Target, a GNAT family acetyltransferase from Halomicrobium: MERHDSPDGQVLFVNRSESEIGSKGPFYLVYSDDEGTTRWGYFCSNCESVDNAMDAMGRVQCNECSNVRKPDQWDAAHE

Starting antibody Fv (each chain numbered sequentially; H: marks heavy-chain residues, L: light-chain residues, and target residues have no prefix): VH: EVQLVESGGGLVKPGGSLRLSCAASGFTFSRSSMSWVRQTPEKRLEWVATISDDGDDTYFPDSVQGRFTISRDNAKNSLYLQMNSLRAEDTAVYYCARDEVLQMMEIPASWGQGTTVTVSS VL: DIVMTQTPLSLSVTPGQPASISCKSSQSLLGEFGINLLNWYLQKPGQSPQLLIYLASNRYSGVPDRFSGSGSGTDFTLKISRVEAEDVGVYYCLQFKGGQLTFGGGTKVEIK

Predicted complex (target, then binder):
């Protein structure tokens, strides 16, 4: 995994092998440990930032570039 | 200062329709997801609808799905709730709520003062 | 569906004494990042709800430090170390896991 330092000085580990589709590029899964046991959040590939937010429905949006990941199993209206 | 002002409440008969508005100020409206939450006469709080910051994604509980529509006009800093096929159990005070990003989660943080909807014969 | 149960239904507290409110969920509220998806709100008489505690244990901006939240998974507690007159109202927990928002039934806090 790739080391990434957060803006507040936390050491994070980006796993580029675990990705989810985003509207402007993939999001990669981020761990707080180098063994990949504690999931921390998402890395936006479009702006190379961990600065994103998740809503109650599992929608993730990058705060920098508005890249959006939607959850896989959302309701029949999505189909 | 964040301000949310609901309007459009009133008395309506079962089967009728009502449109609620929420006027927002004191924050960047176009970058906040918004929700409607209602409080029944029994003081229970019930989630009613959520809309993403750009308006592309909307969410509803089963109790109002297909009867209520949520929308927003980011140019006017306004949130709307269209309520159709109203029932007695829809009687409540309706609040709009603004999400704030806290610890990477969107959290309902600011609430308006509410507008009262009464559905009665 | 996740069921939220608050206890007690009401509390009568002497000013300056502690208060404790319980919120229990029928399912774990731990999200995929090990964060508890639970908030606490206070509705003072004649007012709309206000956020007190987010994500189980974090005080919202401007909330006095006499309020604290704790718990994980299914069992959560809001504590007021010394109840003041302005703390009167109804307290609600809110879960927001799994694409649903569900409030507890509320706990009314009164001054003796």
């Amino acid at each position: 995994m790739e080391r990434h330092d957060s803006p507040d000085g936390q050491v994070l580990f980006v796993n580029r092998s675990e990705s989810e589709i985003g509207s402007k590029g993939p999001f990669y899964l981020v761990y707080s440990d180098d063994e990949g046991t504690t999931r921390w959040g998402y890395f936006c590939s479009n702006c190379e930032s961990v600065d994103n937010a998740m809503d109650a429905m599992g929608r993730v949006q990058c705060n920098e570039c508005s890249n959006v990941r939607k959850p896989d199993q959302w309701d029949a209206a999505h189909e | 200062e964040v301000q949310l002002v609901e309007s459009g409440g009133g008395l309506v008969k079962p089967g009728g329709s009502l449109r609620l508005s929420c006027a927002a100020s004191g924050f960047t409206f176009s970058r906040s997801s918004m929700s409607w939450v209602r409080q029944t006469p029994e003081k229970r709080l019930e989630w009613v609808a959520t809309i993403s910051d750009d308006g592309d994604d909307t969410y509803f509980p089963d109790s109002v799905q297909g009867r209520f529509t949520i929308s927003r006009d980011n140019a006017k800093n306004s949130l709307y709730l269209q309520m159709n096929s109203l029932r007695a159990e829809d009687t409540a005070v309706y609040y709009c709520a603004r999400d704030e990003v806290l610890q990477m989660m969107e959290i309902p943080a600011s609430w308006g003062q509410g507008t009262t909807v009464t559905v009665s014969s | 569906d996740i069921v939220m149960t608050q206890t007690p239904l009401s509390l009568s507290v002497t000013p300056g004494q502690p208060a404790s409110i319980s919120c229990k969920s029928s399912q774990s509220l731990l999200g995929e990042f090990g964060i508890n998806l639970l908030n606490w709100y206070l509705q003072k008489p004649g007012q709309s709800p206000q956020l007190l505690i987010y994500l189980a244990s974090n005080r919202y901006s401007g909330v006095p430090d006499r309020f604290s939240g704790s718990g994980s998974g299914t069992d959560f507690t809001l504590k007021i170390s010394r109840v003041e007159a302005e703390d009167v109202g109804v307290y609600y927990c809110l879960q927001f896991k799994g694409g649903q928002l569900t409030f507890g039934g509320g706990t009314k806090v009164e001054i003796k």

All structures and binding effects were predictions from computer-modelled interfaces, not measurements.

## Step 1: H:S52Y and L:F33Y

Combining H:S52Y with L:F33Y gave a predicted loss. The small H:S52 had only grazed R59, whereas tyrosine lay against R59 and D55 and hydrogen-bonded to the latter. L:Y33 kept the phenylalanine's contacts with R39, W40, G41 and Y42 but lost M54. The salt bridge from H:D57 to K70 also disappeared, possibly because the larger H:Y52 crowded its loop. The starting design remained the template.

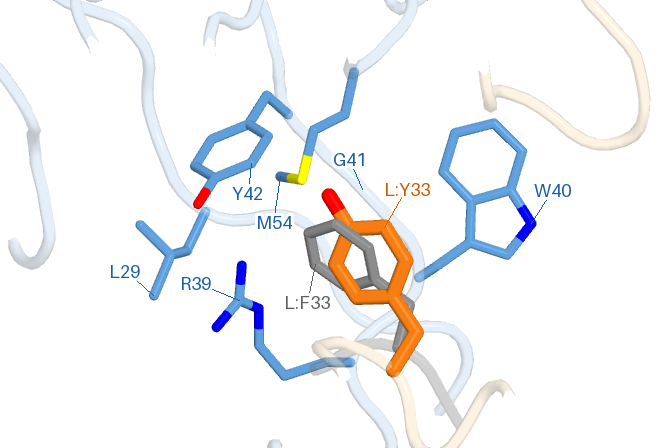
L:F33Y, with the old side chain in gray, the new one in orange, and target residues including R39, W40, Y42 and M54 in blue. Each close-up shows one of several predicted models, with close polar atoms joined by dashes; only those that persist from model to model count as bonds in the text.

## Step 2: L:E32I and L:F96A

With L:E32I and L:F96A, predicted binding was about unchanged, and neither was kept. L:E32 had formed a salt bridge with R39 and a hydrogen bond with Y42, while L:F96 had rested on A56. Both new side chains only brushed these partners, suggesting that the original contacts were dispensable or that opposing effects cancelled.

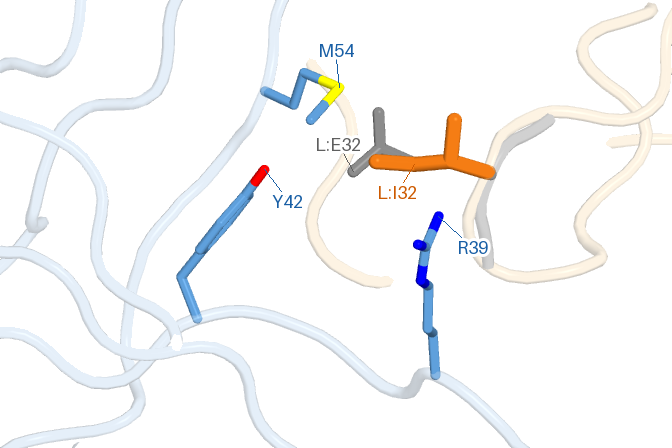
L:E32I beside target residues R39, Y42 and M54.

## Step 3: H:Y59V

H:Y59V scored below the template and was dropped. Valine at this CDR-H2 position still touched M57 and also reached H78, but the framework residue H:W47 lost its contact with M57. Several new contacts elsewhere did not compensate. The tyrosine ring may have worked with H:W47 to enclose the target's hydrophobic methionine.

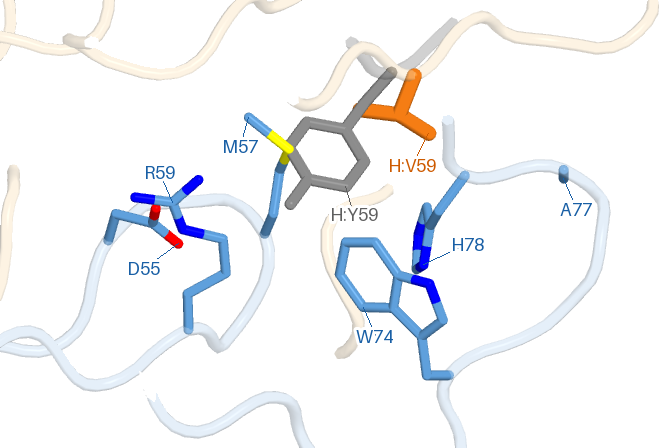
H:Y59V with target residues including M57, W74 and H78.

## Step 4: H:D57Q

The H:D57Q variant was predicted to bind worse and was set aside. Aspartate in CDR-H2 had formed salt bridges with R59 and K70. Neutral glutamine still lay against R59 but made neither bridge, so the loss probably came from giving up charge pairing with nothing in return.

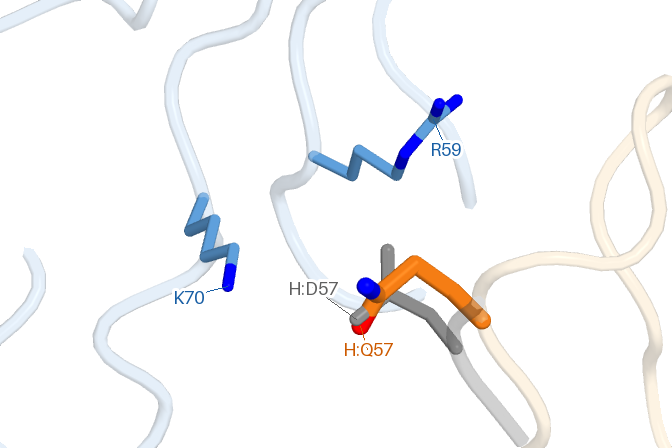
H:D57Q next to target residues R59 and K70.

## Step 5: H:D57F and L:F96Y

H:D57F with L:F96Y scored about level with the template, which was retained. Phenylalanine also gave up the aspartate's salt bridges, but it spread across R59, V68, K70, P71 and W74, and H:E106 gained a bridge to R59. L:Y96 touched A56 as its predecessor had. Nonpolar burial may have offset the lost charge pairing, although the two replacements were not tested separately.

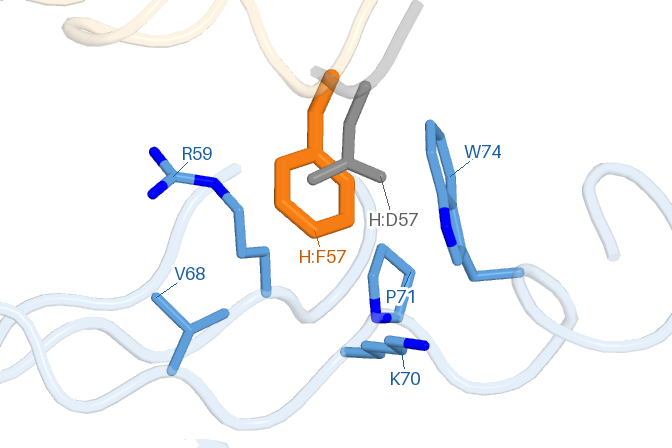
H:D57F among target residues R59, V68, K70, P71 and W74.

## Step 6: L:F33W and L:F96G

The design carrying L:F33W and L:F96G was expected to be a weaker binder and was discarded. L:F33 had covered R39 through Y42 and M54, and L:F96 had met A56. The new residues could not be placed reliably, so contacts did not explain the result.

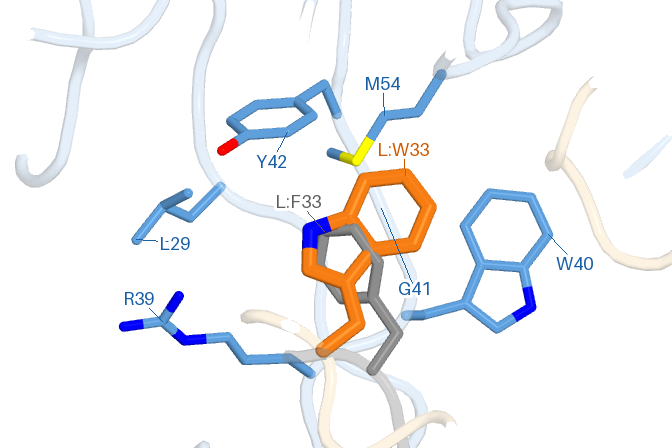
L:F33W with target residues including R39, W40, Y42 and M54.

## Step 7: H:Y59D and L:L101R

H:Y59D and L:L101R together caused a large predicted loss, leaving the template in place. H:Y59 had leaned on M57, and L:L101 in CDR-L3 had skimmed A56. The variant's binding geometry was uncertain. Burying charges beside these nonpolar residues would plausibly be costly, but no dependable structure supported that explanation.

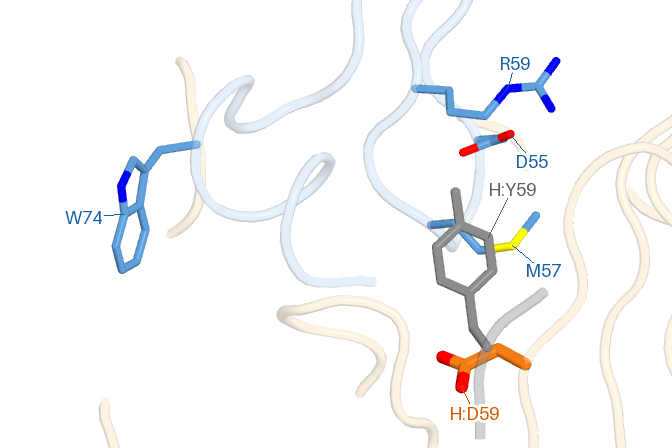
H:Y59D with target residues D55, M57, R59 and W74.

## Step 8: H:Y59M and L:F33D

The pair H:Y59M and L:F33D scored below the template and was not kept. L:D33 formed a salt bridge with R39 but gave up the ring's contacts with W40, G41, Y42 and M54. H:M59 still met M57, yet H:W47 lost it, as in step 3, and L:F96 parted from A56. Removing either aromatic ring could have contributed.

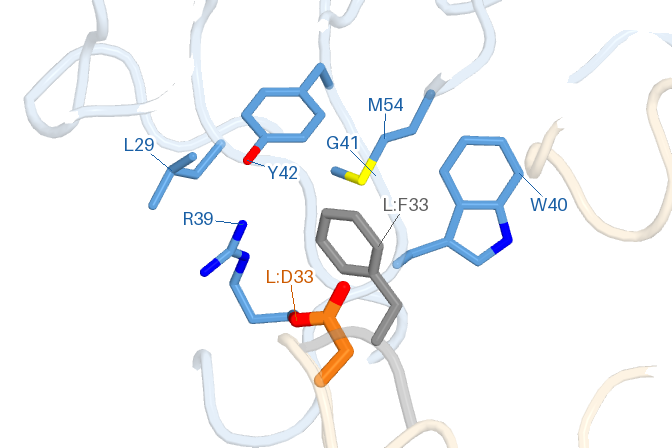
L:F33D near target residues including R39, W40, Y42 and M54.

## Step 9: L:F33Y and L:F96L

L:F33Y with L:F96L produced a predicted gain and became the template. Tyrosine in CDR-L1 covered W40, G41, Y42 and M54, though no longer R39, and leucine in CDR-L3 preserved the contact with A56. Elsewhere, L:E32 reached M54 and H:M104 left N52. These modest shifts did not clearly explain the gain. Since L:F33Y had also been part of the loss in step 1, its accompanying replacement evidently mattered.

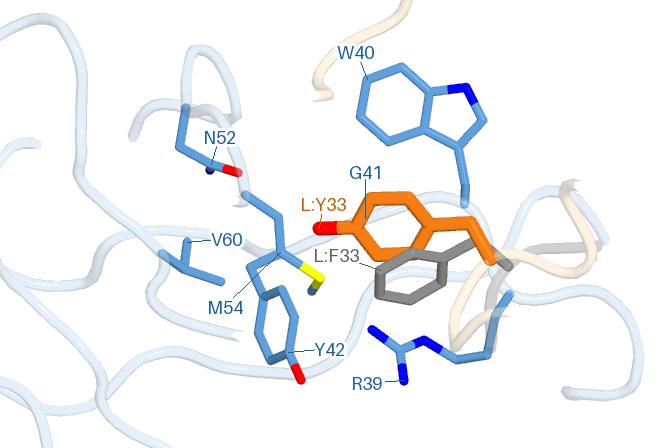
L:F33Y with target residues including W40, G41, Y42 and M54.

## Step 10: H:D53N

H:D53N was predicted to bind worse than the new template and was dropped. Asparagine kept the aspartate's hydrogen bond to Q61 and added one to R59. A negative charge in CDR-H2 near the basic R59 may have been worth more than the extra neutral bond.

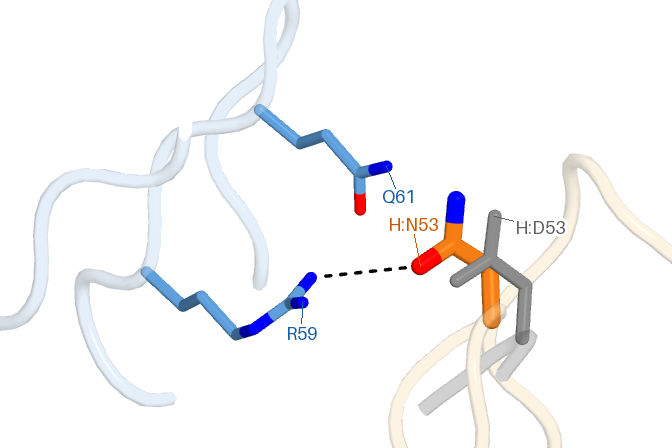
H:D53N beside target residues R59 and Q61.

## Step 11: H:Y59Q and L:L101V

Introducing H:Y59Q and L:L101V led to a predicted loss, and the template stood. Tyrosine had contacted M57 and W74, whereas glutamine touched M57 and hydrogen-bonded to H78. The shorter L:V101 lost the leucine's contact with A56, and L:Y33 lost M54. H:W47 again separated from M57, as in every reliably modelled replacement of H:Y59, which suggested that the ring helped organize this patch.

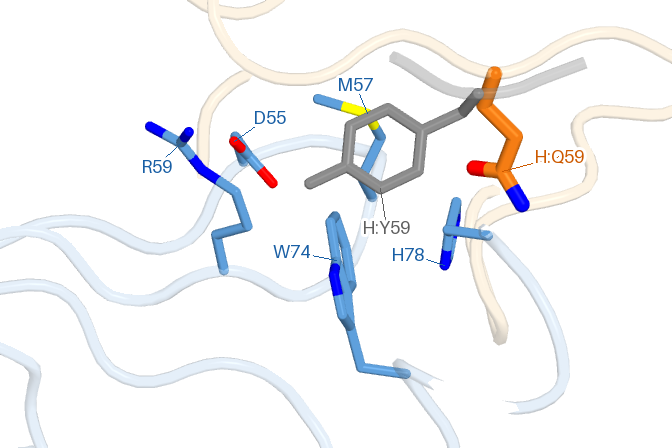
H:Y59Q with target residues including M57, W74 and H78.

## Step 12: H:E106D and L:E32M

With H:E106D and L:E32M, the design scored far below the template and was discarded. In CDR-H3, aspartate kept the backbone hydrogen bond to M54 but lost the glutamate's packing against it, and its negative charge remained near D55. L:M32 still touched M54 but lacked the salt bridges to R39 and R69 and the hydrogen bond to Y42. L:Y33 also lost Y42. The pair seemed to sacrifice contacts without relieving the repulsion.

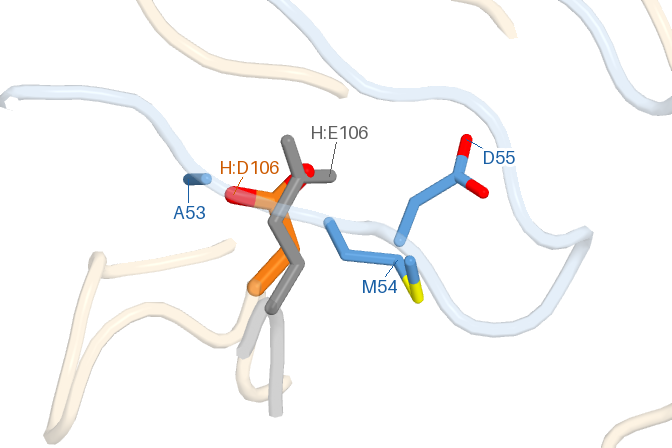
H:E106D alongside target residues A53, M54 and D55.

## Step 13: H:E106K and L:E32I

The combination of H:E106K and L:E32I was expected to be a stronger binder, and both were carried forward. Lysine preserved the backbone bond to M54, lay along A53 and D55, and hydrogen-bonded to Q61. Reversing the charge removed the repulsion with D55, though it put a positive group near R59. L:I32 gave up the glutamate's polar bonds and made only glancing contacts. Lysine was therefore the likelier source of the gain, but it was not tested alone.

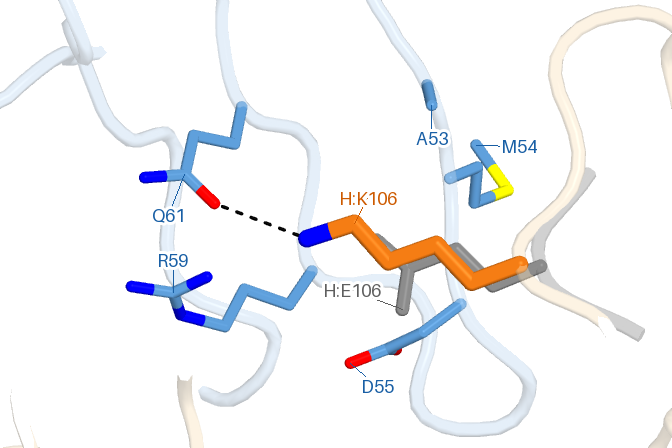
H:E106K with target residues A53, M54, D55, R59 and Q61.

## Step 14: H:R31Y and L:I32E

H:R31Y and the reversion L:I32E made little predicted difference and were not adopted. In CDR-H1, arginine's hydrogen bond to the N63 backbone was lost, and tyrosine found no lasting partner. L:E32 recovered its bonds to R39, R69 and Y42 but sat near the acidic E20. As in step 2, these polar bonds appeared to offer little net benefit, unless the other replacement masked it.

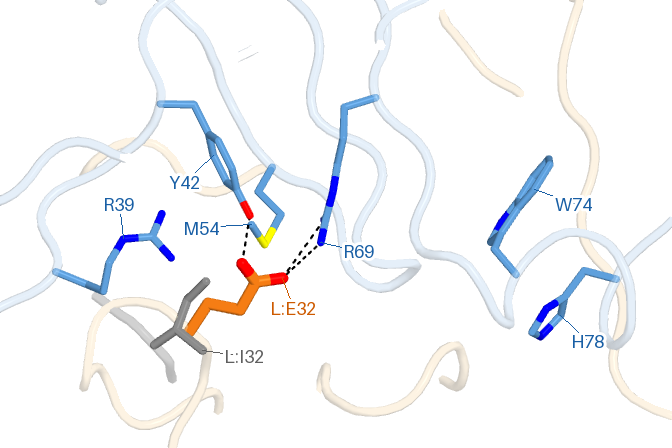
L:I32E with target residues including R39, Y42, M54 and R69.

## Step 15: H:S52R

H:S52R alone was predicted to bind far worse and was rejected. Serine had scarcely reached R59, while arginine extended onto Q61 and V68, and H:Y59 gained contacts with R59. The added contacts did not account for the loss. A long, positive side chain may have displaced R59 from a favorable position, and the loss with tyrosine in step 1 was also consistent with limited room here.

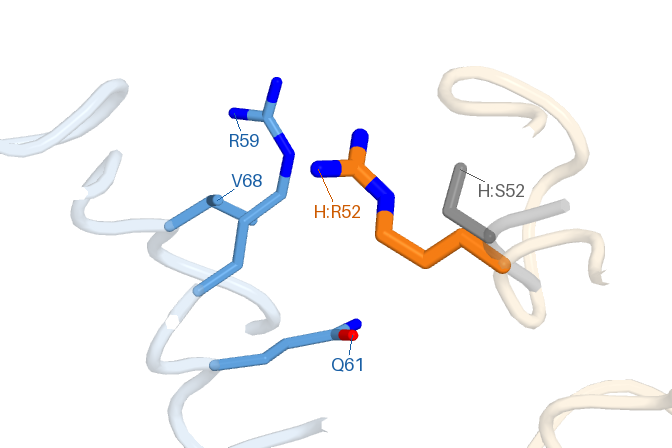
H:S52R near target residues R59, Q61 and V68.

## Step 16: H:M104R

H:M104R scored above the template and was kept. Like methionine, arginine at this CDR-H3 position rested on W40 and made a backbone hydrogen bond with M54, but it also hydrogen-bonded to the W40 backbone. Its long aliphatic stem probably preserved the packing while its polar tip supplied the extra anchor.

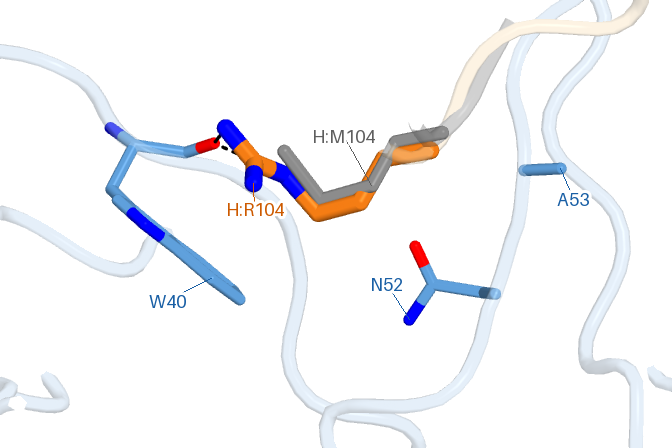
H:M104R beside target residues W40, N52 and A53.

## Final design and target preferences

The best design came from step 16 and carried H:M104R, H:E106K, L:E32I, L:F33Y and L:F96L. It was predicted to bind far better than the starting antibody, with a confidently modelled interface.

Final sequence: VH: EVQLVESGGGLVKPGGSLRLSCAASGFTFSRSSMSWVRQTPEKRLEWVATISDDGDDTYFPDSVQGRFTISRDNAKNSLYLQMNSLRAEDTAVYYCARDEVLQRMKIPASWGQGTTVTVSS VL: DIVMTQTPLSLSVTPGQPASISCKSSQSLLGIYGINLLNWYLQKPGQSPQLLIYLASNRYSGVPDRFSGSGSGTDFTLKISRVEAEDVGVYYCLQLKGGQLTFGGGTKVEIK

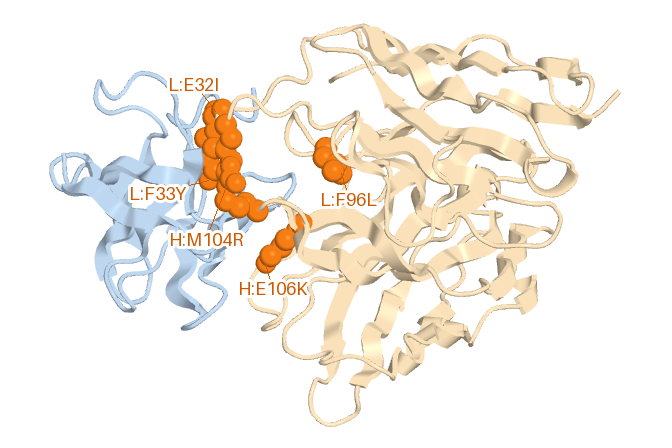
The final complex, with the target in pale blue, the binder in pale orange and side chains that differ from the start as orange spheres.

The predictions favored a CDR-H3 that paired with the target backbone at M54 through H:104 and H:106, supported by nonpolar contacts from H:V101 and H:M105. Long, basic side chains suited both pairing positions: arginine at H:104 reached the W40 backbone, and lysine at H:106 lay beside D55 and Q61, where an acid appeared less suitable.

In CDR-H2, the models favored aspartates at H:53, H:54 and H:57 facing Q61, R59 and K70, although H:54 was never varied and phenylalanine at H:57 was tolerated in one pair. They also preferred a small serine at H:52, and tyrosine at H:59 joining H:W47 around M57. In the light chain, the preferred combination was tyrosine at L:33 over R39 through Y42 and M54, with leucines at L:96 and L:101 against A56. L:32 accommodated either glutamate or isoleucine.

The predictions argued against bulk at H:52, neutral amides at H:53 or H:57, and removal of the H:59 ring. Tryptophan or aspartate at L:33, glycine at L:96, arginine or valine at L:101, and H:E106D with L:E32M also accompanied predicted losses, though only paired replacements supported those cautions.